# Mutating a helical minibinder against an Emcibacter gene transfer agent family protein

A phenylalanine was the only aromatic residue at the binding site on the target, a gene transfer agent family protein from Emcibacter. Aliphatic side chains, a few polar and charged residues and a glycine-rich loop made up most of the remaining surface. All structures and outcomes below were computed, and none was confirmed by experiment.

Target sequence: MRGREVRLTLDGRERLCVPSFRAIIEIEERLGGLVGLASRAADGDIGLREVSVILWATMDERPVFEDLGQMVLSAGLVNVMAAVRDLLAICLTGGGEPVLPGKS

Starting binder, 74 residues: SSEVEGFSIEELRMYIDFARELIRDVEREIARLARSGSERARRKIRIFTEALRDLRRAYRRHRRALREKEREAA

Predicted structure:
Amino acid sequence: MRGREVRLTLDGRERLCVPSFRAIIEIEERLGGLVGLASRAADGDIGLREVSVILWATMDERPVFEDLGQMVLSAGLVNVMAAVRDLLAICLTGGGEPVLPGKS
Amino acid sequence: SSEVEGFSIEELRMYIDFARELIRDVEREIARLARSGSERARRKIRIFTEALRDLRRAYRRHRRALREKEREAA
Repeated sequence: MRGREVRLTLDGRERLCVPSFRAIIEIEERLGGLVGLASRAADGDIGLREVSVILWATMDERPVFEDLGQMVLSAGLVNVMAAVRDLLAICLTGGGEPVLPGKS
Repeated sequence: SSEVEGFSIEELRMYIDFARELIRDVEREIARLARSGSERARRKIRIFTEALRDLRRAYRRHRRALREKEREAA
């Protein structure tokens, strides 16, 4: 249960998001299939609910969900969207470690 | 020598089943996008193609780990 991680600032603090296999399952349970979600996110066609669920499911230290929603609103959806797209890209690998060019 | 060697047989089976279905979903999306000529579709195809490559590699790594654990348990 390891994947790449994403860091972002919310409420003045650096937050760590780790898209584990468990987190991926929680995302799909709440938001539906990953491929459709990632496709919409690439277009910026996801809103506060999707952004909040993805961040919450992947955070190593989870605030109360409603508090996270407020943090996202305060930061602005535009400002967190790059992190969310990065998380979804990692989720598309199933949470496993990718084999990158130049590694052996 | 990957982190997947630390997973249980059950965890490996769950991942493999999930990854197999996700591979199919990504393949279907790439095919759908290929019918468009738009720059947006081409960008998405690049994203999904890279993801598919990584996903297939992770899938194979988990399958190898499962075979090894099943051999050890036999």

The binder's first helix lay against target Phe21, Ile24, Ile25, Glu28, Leu34 and Val35, while its second covered target Ala38, Ser39, Ala42, Asp43, Leu92 and Thr93. Each step mutated the running best, initially the starting binder, and only improvements were carried forward. Mutations always refer to the binder.

## 1. E3D/M14D/F48L

Binder Glu3 had no steady contact, Met14 rested on target Phe21, and Phe48 covered target Val35, Ala38, Ser39 and Leu92. The three mutations were predicted to reduce binding. Asp14 only grazed Phe21 and Leu48 only grazed Leu92, while binder Glu29 and Lys44 each lost a hydrogen bond to Ser39. Thinner hydrophobic packing at either site could explain the loss.

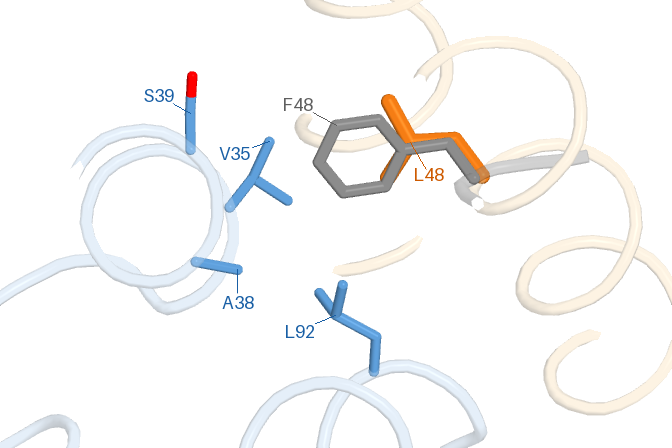
F48L beside target Val35, Ala38, Ser39 and Leu92, with the old side chain gray, the new one orange and target residues blue. Dashes in these pictures mark polar contacts in a single prediction; only those that persist from model to model count as bonds in the text.

## 2. A51Y/R57L

In the second helix, Ala51 touched target Leu92 and Arg57 had no lasting contact. The computed verdict on this variant was neutral. Tyr51 reached target Ala89, Leu92 and Thr93, but the binder shifted and its Phe18 lost target Ile25, possibly offsetting the gain. Leu57 stayed clear of the target.

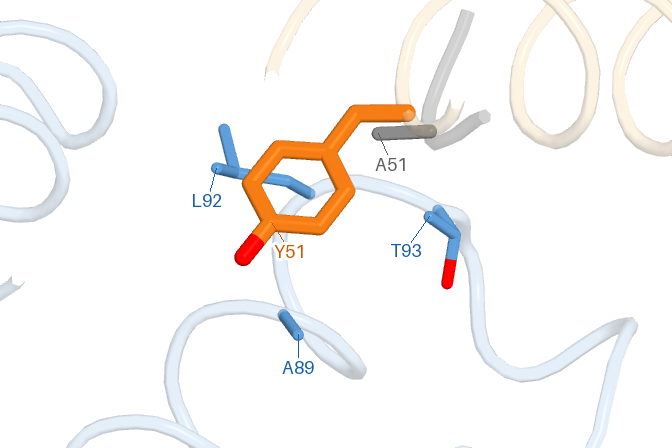
A51Y with target Ala89, Leu92 and Thr93.

## 3. L55Y

Leu55, in the second helix, lay against target Thr93. Introduced into the running best, L55Y produced a large loss in predicted binding. The variant had no reliable placement on the target. A rigid phenol ring may have been too bulky for the space beside Thr93.

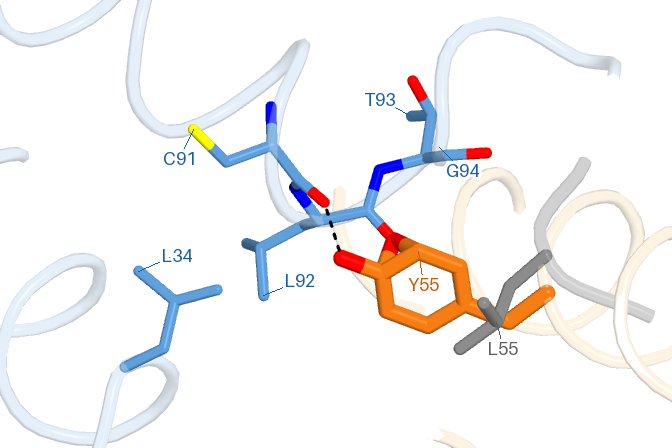
L55Y with target Leu34 and Cys91 through Gly94.

## 4. F7W/Y15F

Phe7, in the binder's opening loop, made no steady contact. Tyr15 packed against target Phe21 and Gly94 and hydrogen-bonded to the Thr93 backbone. After F7W/Y15F the modelled interface was more stable, and the variant became the running best. Trp7 reached Phe21, while Phe15 kept both packing contacts without the hydrogen bond. Fuller enclosure of Phe21 probably helped, although neither mutation was tested alone.

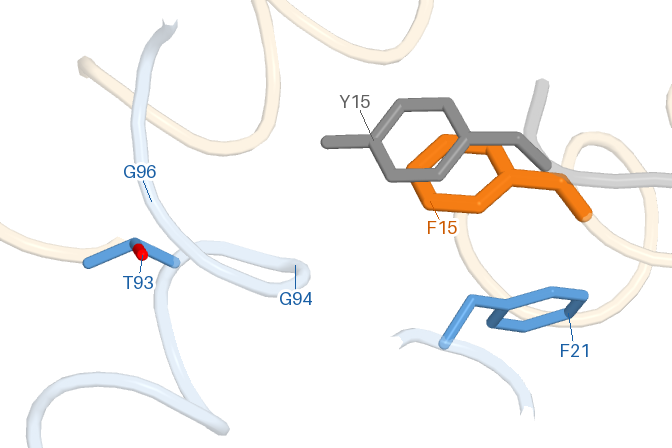
Y15F with target Phe21, Thr93, Gly94 and Gly96.

## 5. R40H

Arg40, in the second helix, leaned on target Asp43 and formed a salt bridge with it. R40H was predicted to do little to binding. His40 only brushed Asp43, and binder Phe18 lost target Ile25. The salt bridge appeared dispensable, perhaps because binder Lys44 also paired with Asp43.

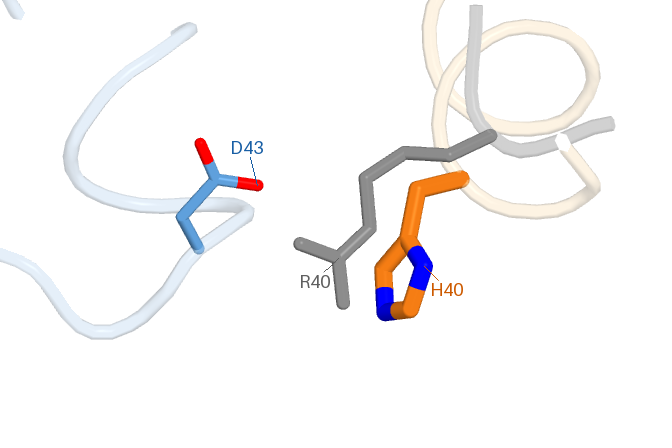
R40H beside target Asp43.

## 6. F18L/R40E/F48Y

Binder Phe18 sat among target Phe21, Ile24, Ile25 and Glu28, Arg40 paired with Asp43, and Phe48 covered Val35, Ser39 and Leu92. The variant was computed to be strongly detrimental, and its position on the target was uncertain. A smaller side chain at 18, an acid facing Asp43 and an added hydroxyl at 48 were all possible causes.

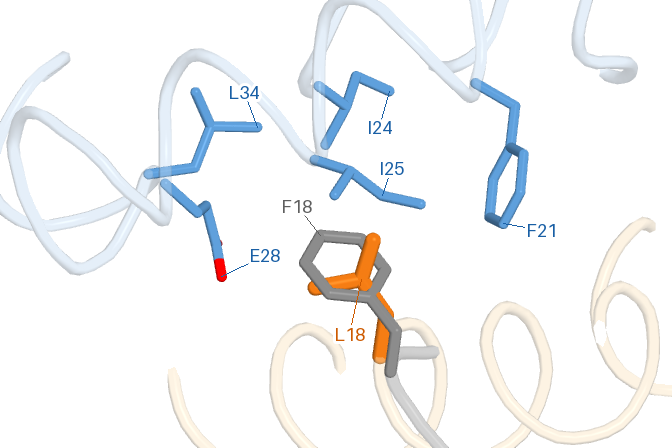
F18L among target Phe21, Ile24, Ile25, Glu28 and Leu34.

## 7. F15H/D25E

In the first helix, Phe15 contacted target Phe21 and Gly94, and Asp25 touched Val35. Together, these mutations lowered predicted binding. His15 kept only Phe21, which binder Trp7 no longer reached. Glu25 retained Val35 but brought its charge close to target Glu28. Poorer packing and charge repulsion may both have contributed.

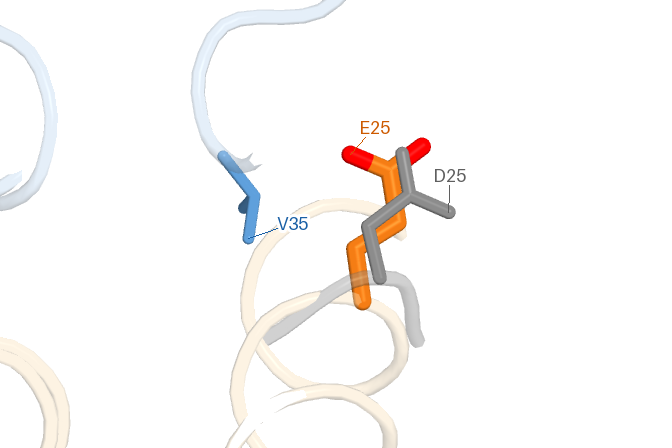
D25E beside target Val35.

## 8. F18Y

Phe18 projected from the first helix toward target Phe21, Ile24, Ile25 and Glu28. With F18Y, the modelled interface was about as stable as before. Tyr18 gained a hydrogen bond to Glu28 but lost Ile25, which suggested a roughly even trade of packing for polar contact.

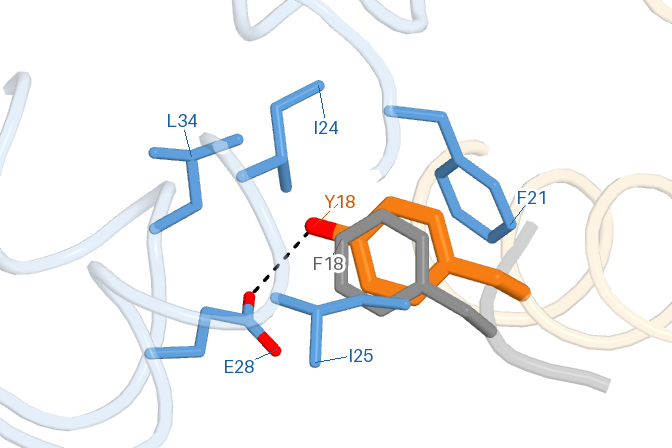
F18Y with target Phe21, Ile24, Ile25, Glu28 and Leu34.

## 9. E3D/K44R/F48Q

Binder Glu3 grazed target Pro98. Lys44 hydrogen-bonded to Ser39 and paired with Asp43, and Phe48 covered Val35, Ser39 and Leu92. The combination was predicted to reduce binding sharply, and no dependable binding geometry emerged. A polar glutamine on a largely hydrophobic patch was a likely liability, though arginine could also have disturbed the bonds made by Lys44.

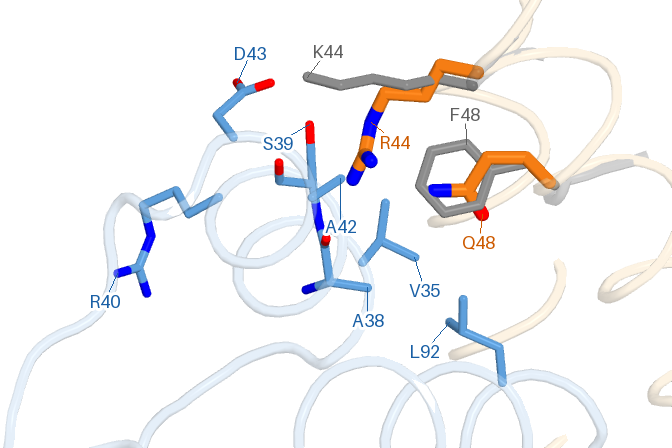
F48Q and K44R laid onto the earlier design's pose, near target Val35, Ala38, Ser39, Ala42, Asp43 and Leu92.

## 10. S1A

Ser1, at the binder's N-terminus, had no persistent contact. The computed effect of S1A was inconsequential. Ala1 also stayed off the target, as would be expected of a position outside the interface, although binder Lys44 gained packing against target Ser39.

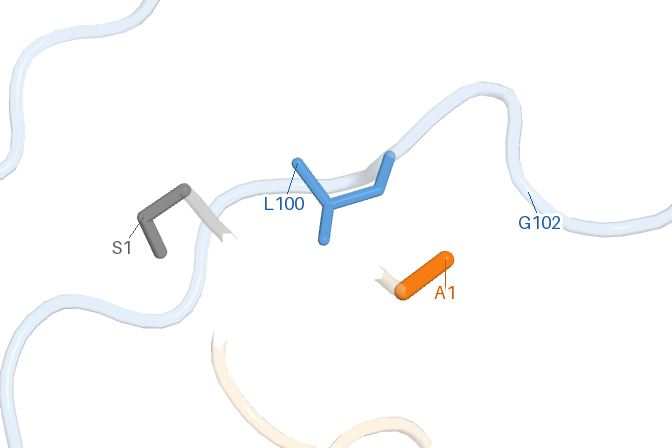
S1A with target Leu100 and Gly102, the old binder laid onto the new pose.

## 11. E3K/F18Y/R40K

Binder Glu3 brushed target Pro98, Phe18 occupied the patch between Phe21 and Glu28, and Arg40 paired with Asp43. These mutations produced no net change in predicted binding. Lys3 made no steady contact, Lys40 preserved the salt bridge, and Tyr18 again exchanged Ile25 for a hydrogen bond to Glu28. Binder Val26 lost target Val35 and Lys44 lost its bond to the Ser39 backbone, apparently at little overall cost.

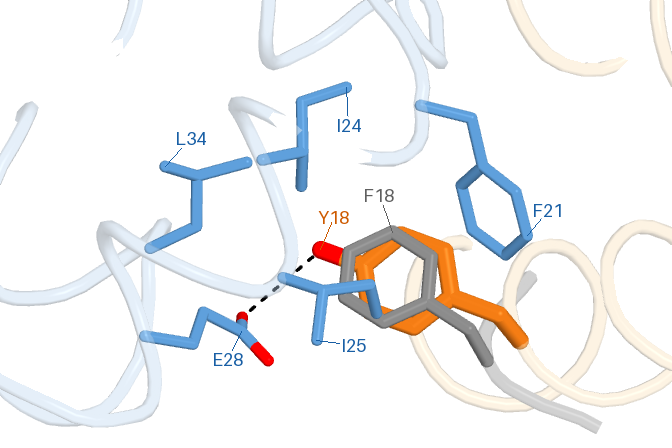
F18Y among target Phe21, Ile24, Ile25, Glu28 and Leu34.

## 12. F15M/F18I/R40Y

Binder Phe15 and Phe18 both pressed on target Phe21, with Phe15 also touching Gly94 and Phe18 reaching Ile24, Ile25 and Glu28. Arg40 paired with Asp43. After all three were replaced, the modelled interface was far less stable and could not be placed with confidence. Since step 5 had tolerated loss of the salt bridge, removal of the two rings seemed the likelier cause.

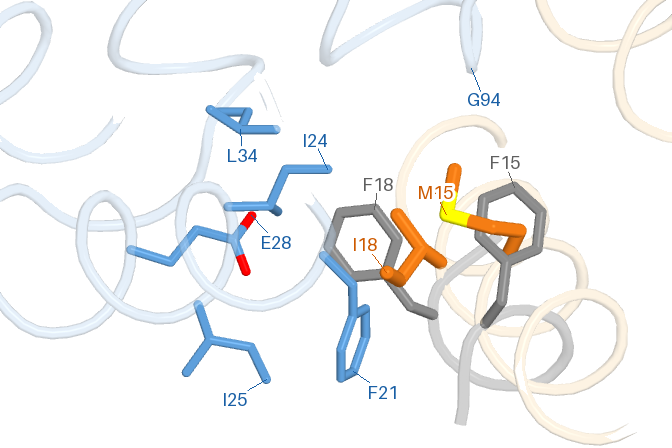
F18I and F15M with target Phe21, Ile24, Ile25, Glu28, Leu34 and Gly94.

## 13. E3Q/D25E/L55K

Binder Glu3 lightly touched target Pro98, Asp25 rested on Val35, and Leu55 on Thr93. The prediction was a steep reduction in binding. The binder moved, its Trp7 met target Glu97, and Gln3 grazed Glu97, Pro98 and Leu100. Lys55 only skimmed Cys91 through Gly94, and Glu25 again approached Glu28. An unpaired lysine and neighboring acids could each have been costly.

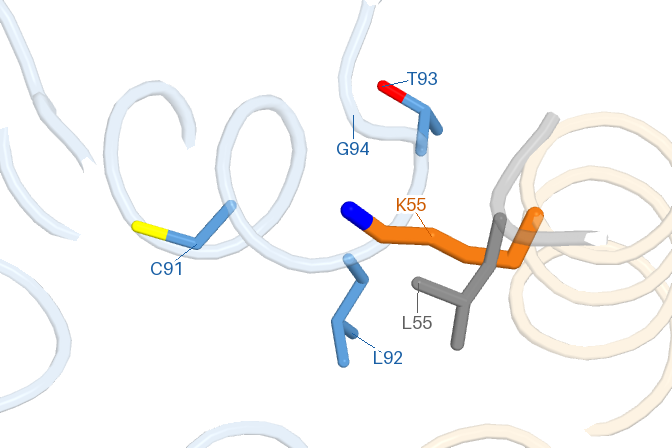
L55K beside target Cys91, Leu92, Thr93 and Gly94.

## 14. S1Q/F18Q/R61N

Binder Ser1 was free of the target, Phe18 spanned Phe21, Ile24, Ile25 and Glu28, and Arg61 formed a salt bridge with Glu97. The computed verdict was markedly detrimental. Gln18 kept only Phe21, and neither Gln1 nor Asn61 held a contact. Binder Leu22 and Val26 lost target Leu92 and Val35, respectively. Losing the ring probably loosened the first helix, though the missing salt bridge may also have mattered.

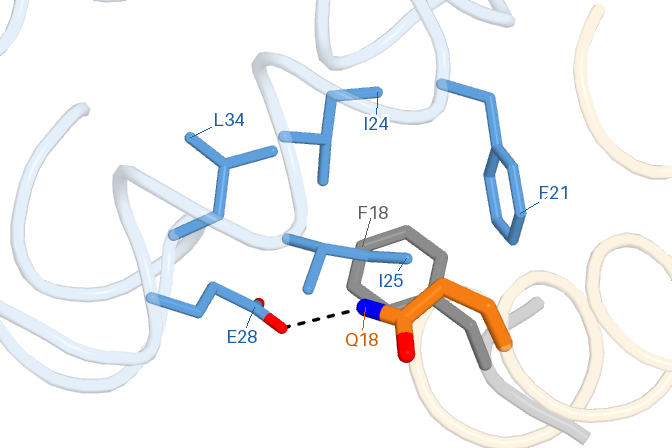
F18Q with target Phe21, Ile24, Ile25, Glu28 and Leu34.

## 15. F18W

Binder Phe18 still packed against target Phe21, Ile24, Ile25 and Glu28. F18W alone produced a large gain in predicted binding and became the running best. Trp18 touched Phe21, Ile24, Glu28 and Gly94 and hydrogen-bonded to Glu28. Binder Lys44 gained packing on Ser39, while Asp25 and Val26 lost Val35. Tyrosine had also bonded to Glu28 without benefit, so the broader indole and its reach to Gly94 probably made the difference.

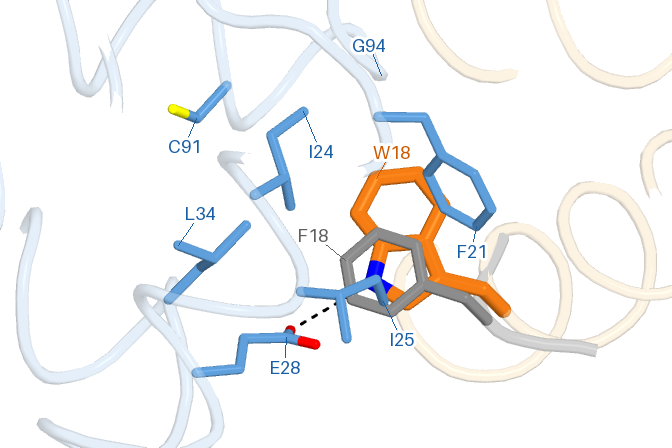
F18W with target Phe21, Ile24, Ile25, Glu28, Leu34, Cys91 and Gly94.

## 16. S1P/R40Y/L55S

Binder Ser1 lacked a steady contact, Arg40 paired with target Asp43, and Leu55 lay on Thr93. The interface after these mutations was predicted to be less stable. Pro1 and Tyr40 held no contacts, and Ser55 traded Thr93 packing for a hydrogen bond to the Leu92 backbone. Binder Asp25 regained Val35 and Glu29 bonded to Ser39, while Lys44 lost packing there. Given the earlier tolerance at positions 1 and 40, removal of leucine was the most plausible cause.

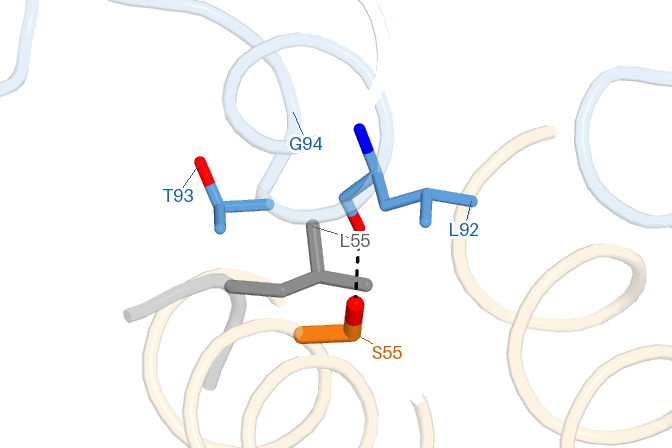
L55S with target Leu92, Thr93 and Gly94.

## 17. E3D/F15A/K44L

Binder Glu3 grazed target Glu97, and Phe15 covered Phe21 and Gly94. Lys44 lay along Ser39 and Ala42, with a hydrogen bond to Ser39 and a salt bridge to Asp43. The mutations were predicted to weaken binding greatly, leaving no trustworthy model of the complex. Alanine could not supply a ring, nor leucine the polar bonds, and either deficit might have been responsible.

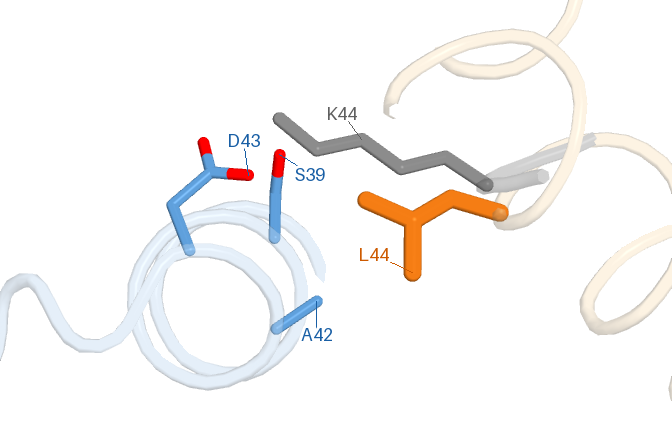
K44L laid onto the earlier design's pose, beside target Ser39, Ala42 and Asp43.

## 18. F48Y/D54S

In the second helix, Phe48 covered target Val35, Ala38, Ser39 and Leu92, and Asp54 touched Thr93. This variant was computed to be detrimental. Ser54 kept Thr93. Tyr48 hydrogen-bonded to the Val35 and Ser39 backbones but packed only on Leu92, and binder Lys44 lost packing on Ser39. The new bonds seemingly did not repay the lost nonpolar contact, although D54S may have contributed.

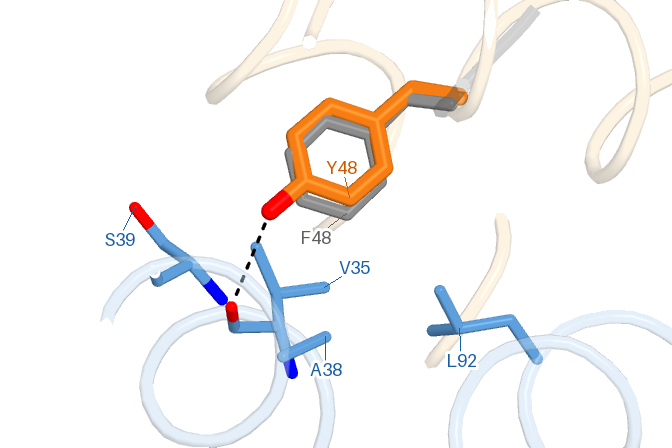
F48Y with target Val35, Ala38, Ser39 and Leu92.

## 19. V26L/R57D/A58N

Binder Val26 only brushed target Val35, Arg57 had no steady contact, and Ala58 grazed Thr93. Introduced together, the mutations produced a gain in predicted binding and were retained. The longer Leu26 packed against Val35, and Asn58 touched target Met1 and hydrogen-bonded to the Thr93 backbone. Asp57 stayed off the target, and binder Arg40 lost packing on Asp43. Closing small gaps along both helices probably helped, but no mutation was isolated.

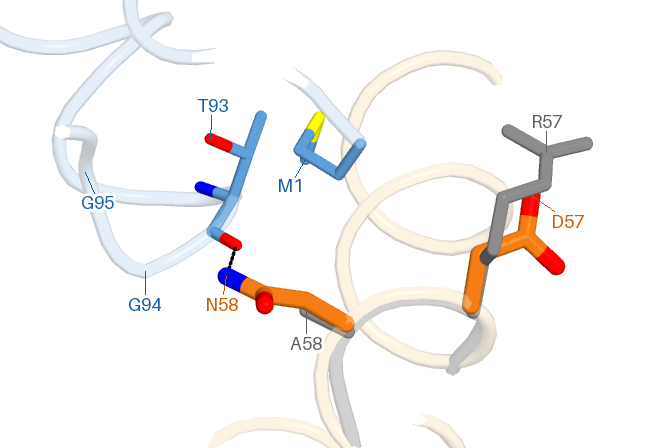
A58N and R57D near target Met1, Thr93, Gly94 and Gly95.

## The best design and the target's preferences

The best design carried F7W/Y15F/F18W/V26L/R57D/A58N. Its interface was modelled with confidence, and its predicted binding was far better than that of the starting binder.

Final sequence: SSEVEGWSIEELRMFIDWARELIRDLEREIARLARSGSERARRKIRIFTEALRDLRDNYRRHRRALREKEREAA

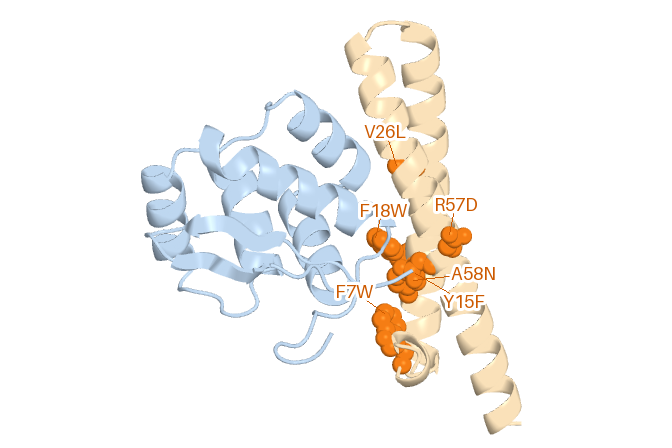
The final complex, with the target pale blue, the binder pale orange and side chains that differ from the start shown as orange spheres.

The predictions favored a cluster of large nonpolar side chains around target Phe21, supplied by binder Trp7, Met14, Phe15 and Trp18. The clearest preference was for tryptophan at 18, which combined broad packing with a hydrogen bond to target Glu28. They also favored phenylalanine at 48, over target Val35, Ala38, Ser39 and Leu92, and leucine at 55, against Thr93. Binder Leu22, never varied, covered target Leu34 and Leu92, and Leu26 reached Val35.

Polar side chains suited the margins, where binder Lys44 engaged target Ser39 and Asp43, and Asn58 met the Thr93 backbone. Binder positions 1, 40 and 57 appeared comparatively tolerant.

The predictions argued against tyrosine at 55 and, less directly because the mutations came in groups, against non-aromatic residues at 15 and 18, replacement of Phe48, polar residues at 14 or 55, and glutamate at 25 near target Glu28. Added hydrogen bonds generally brought no predicted gain when they came at the expense of hydrophobic packing.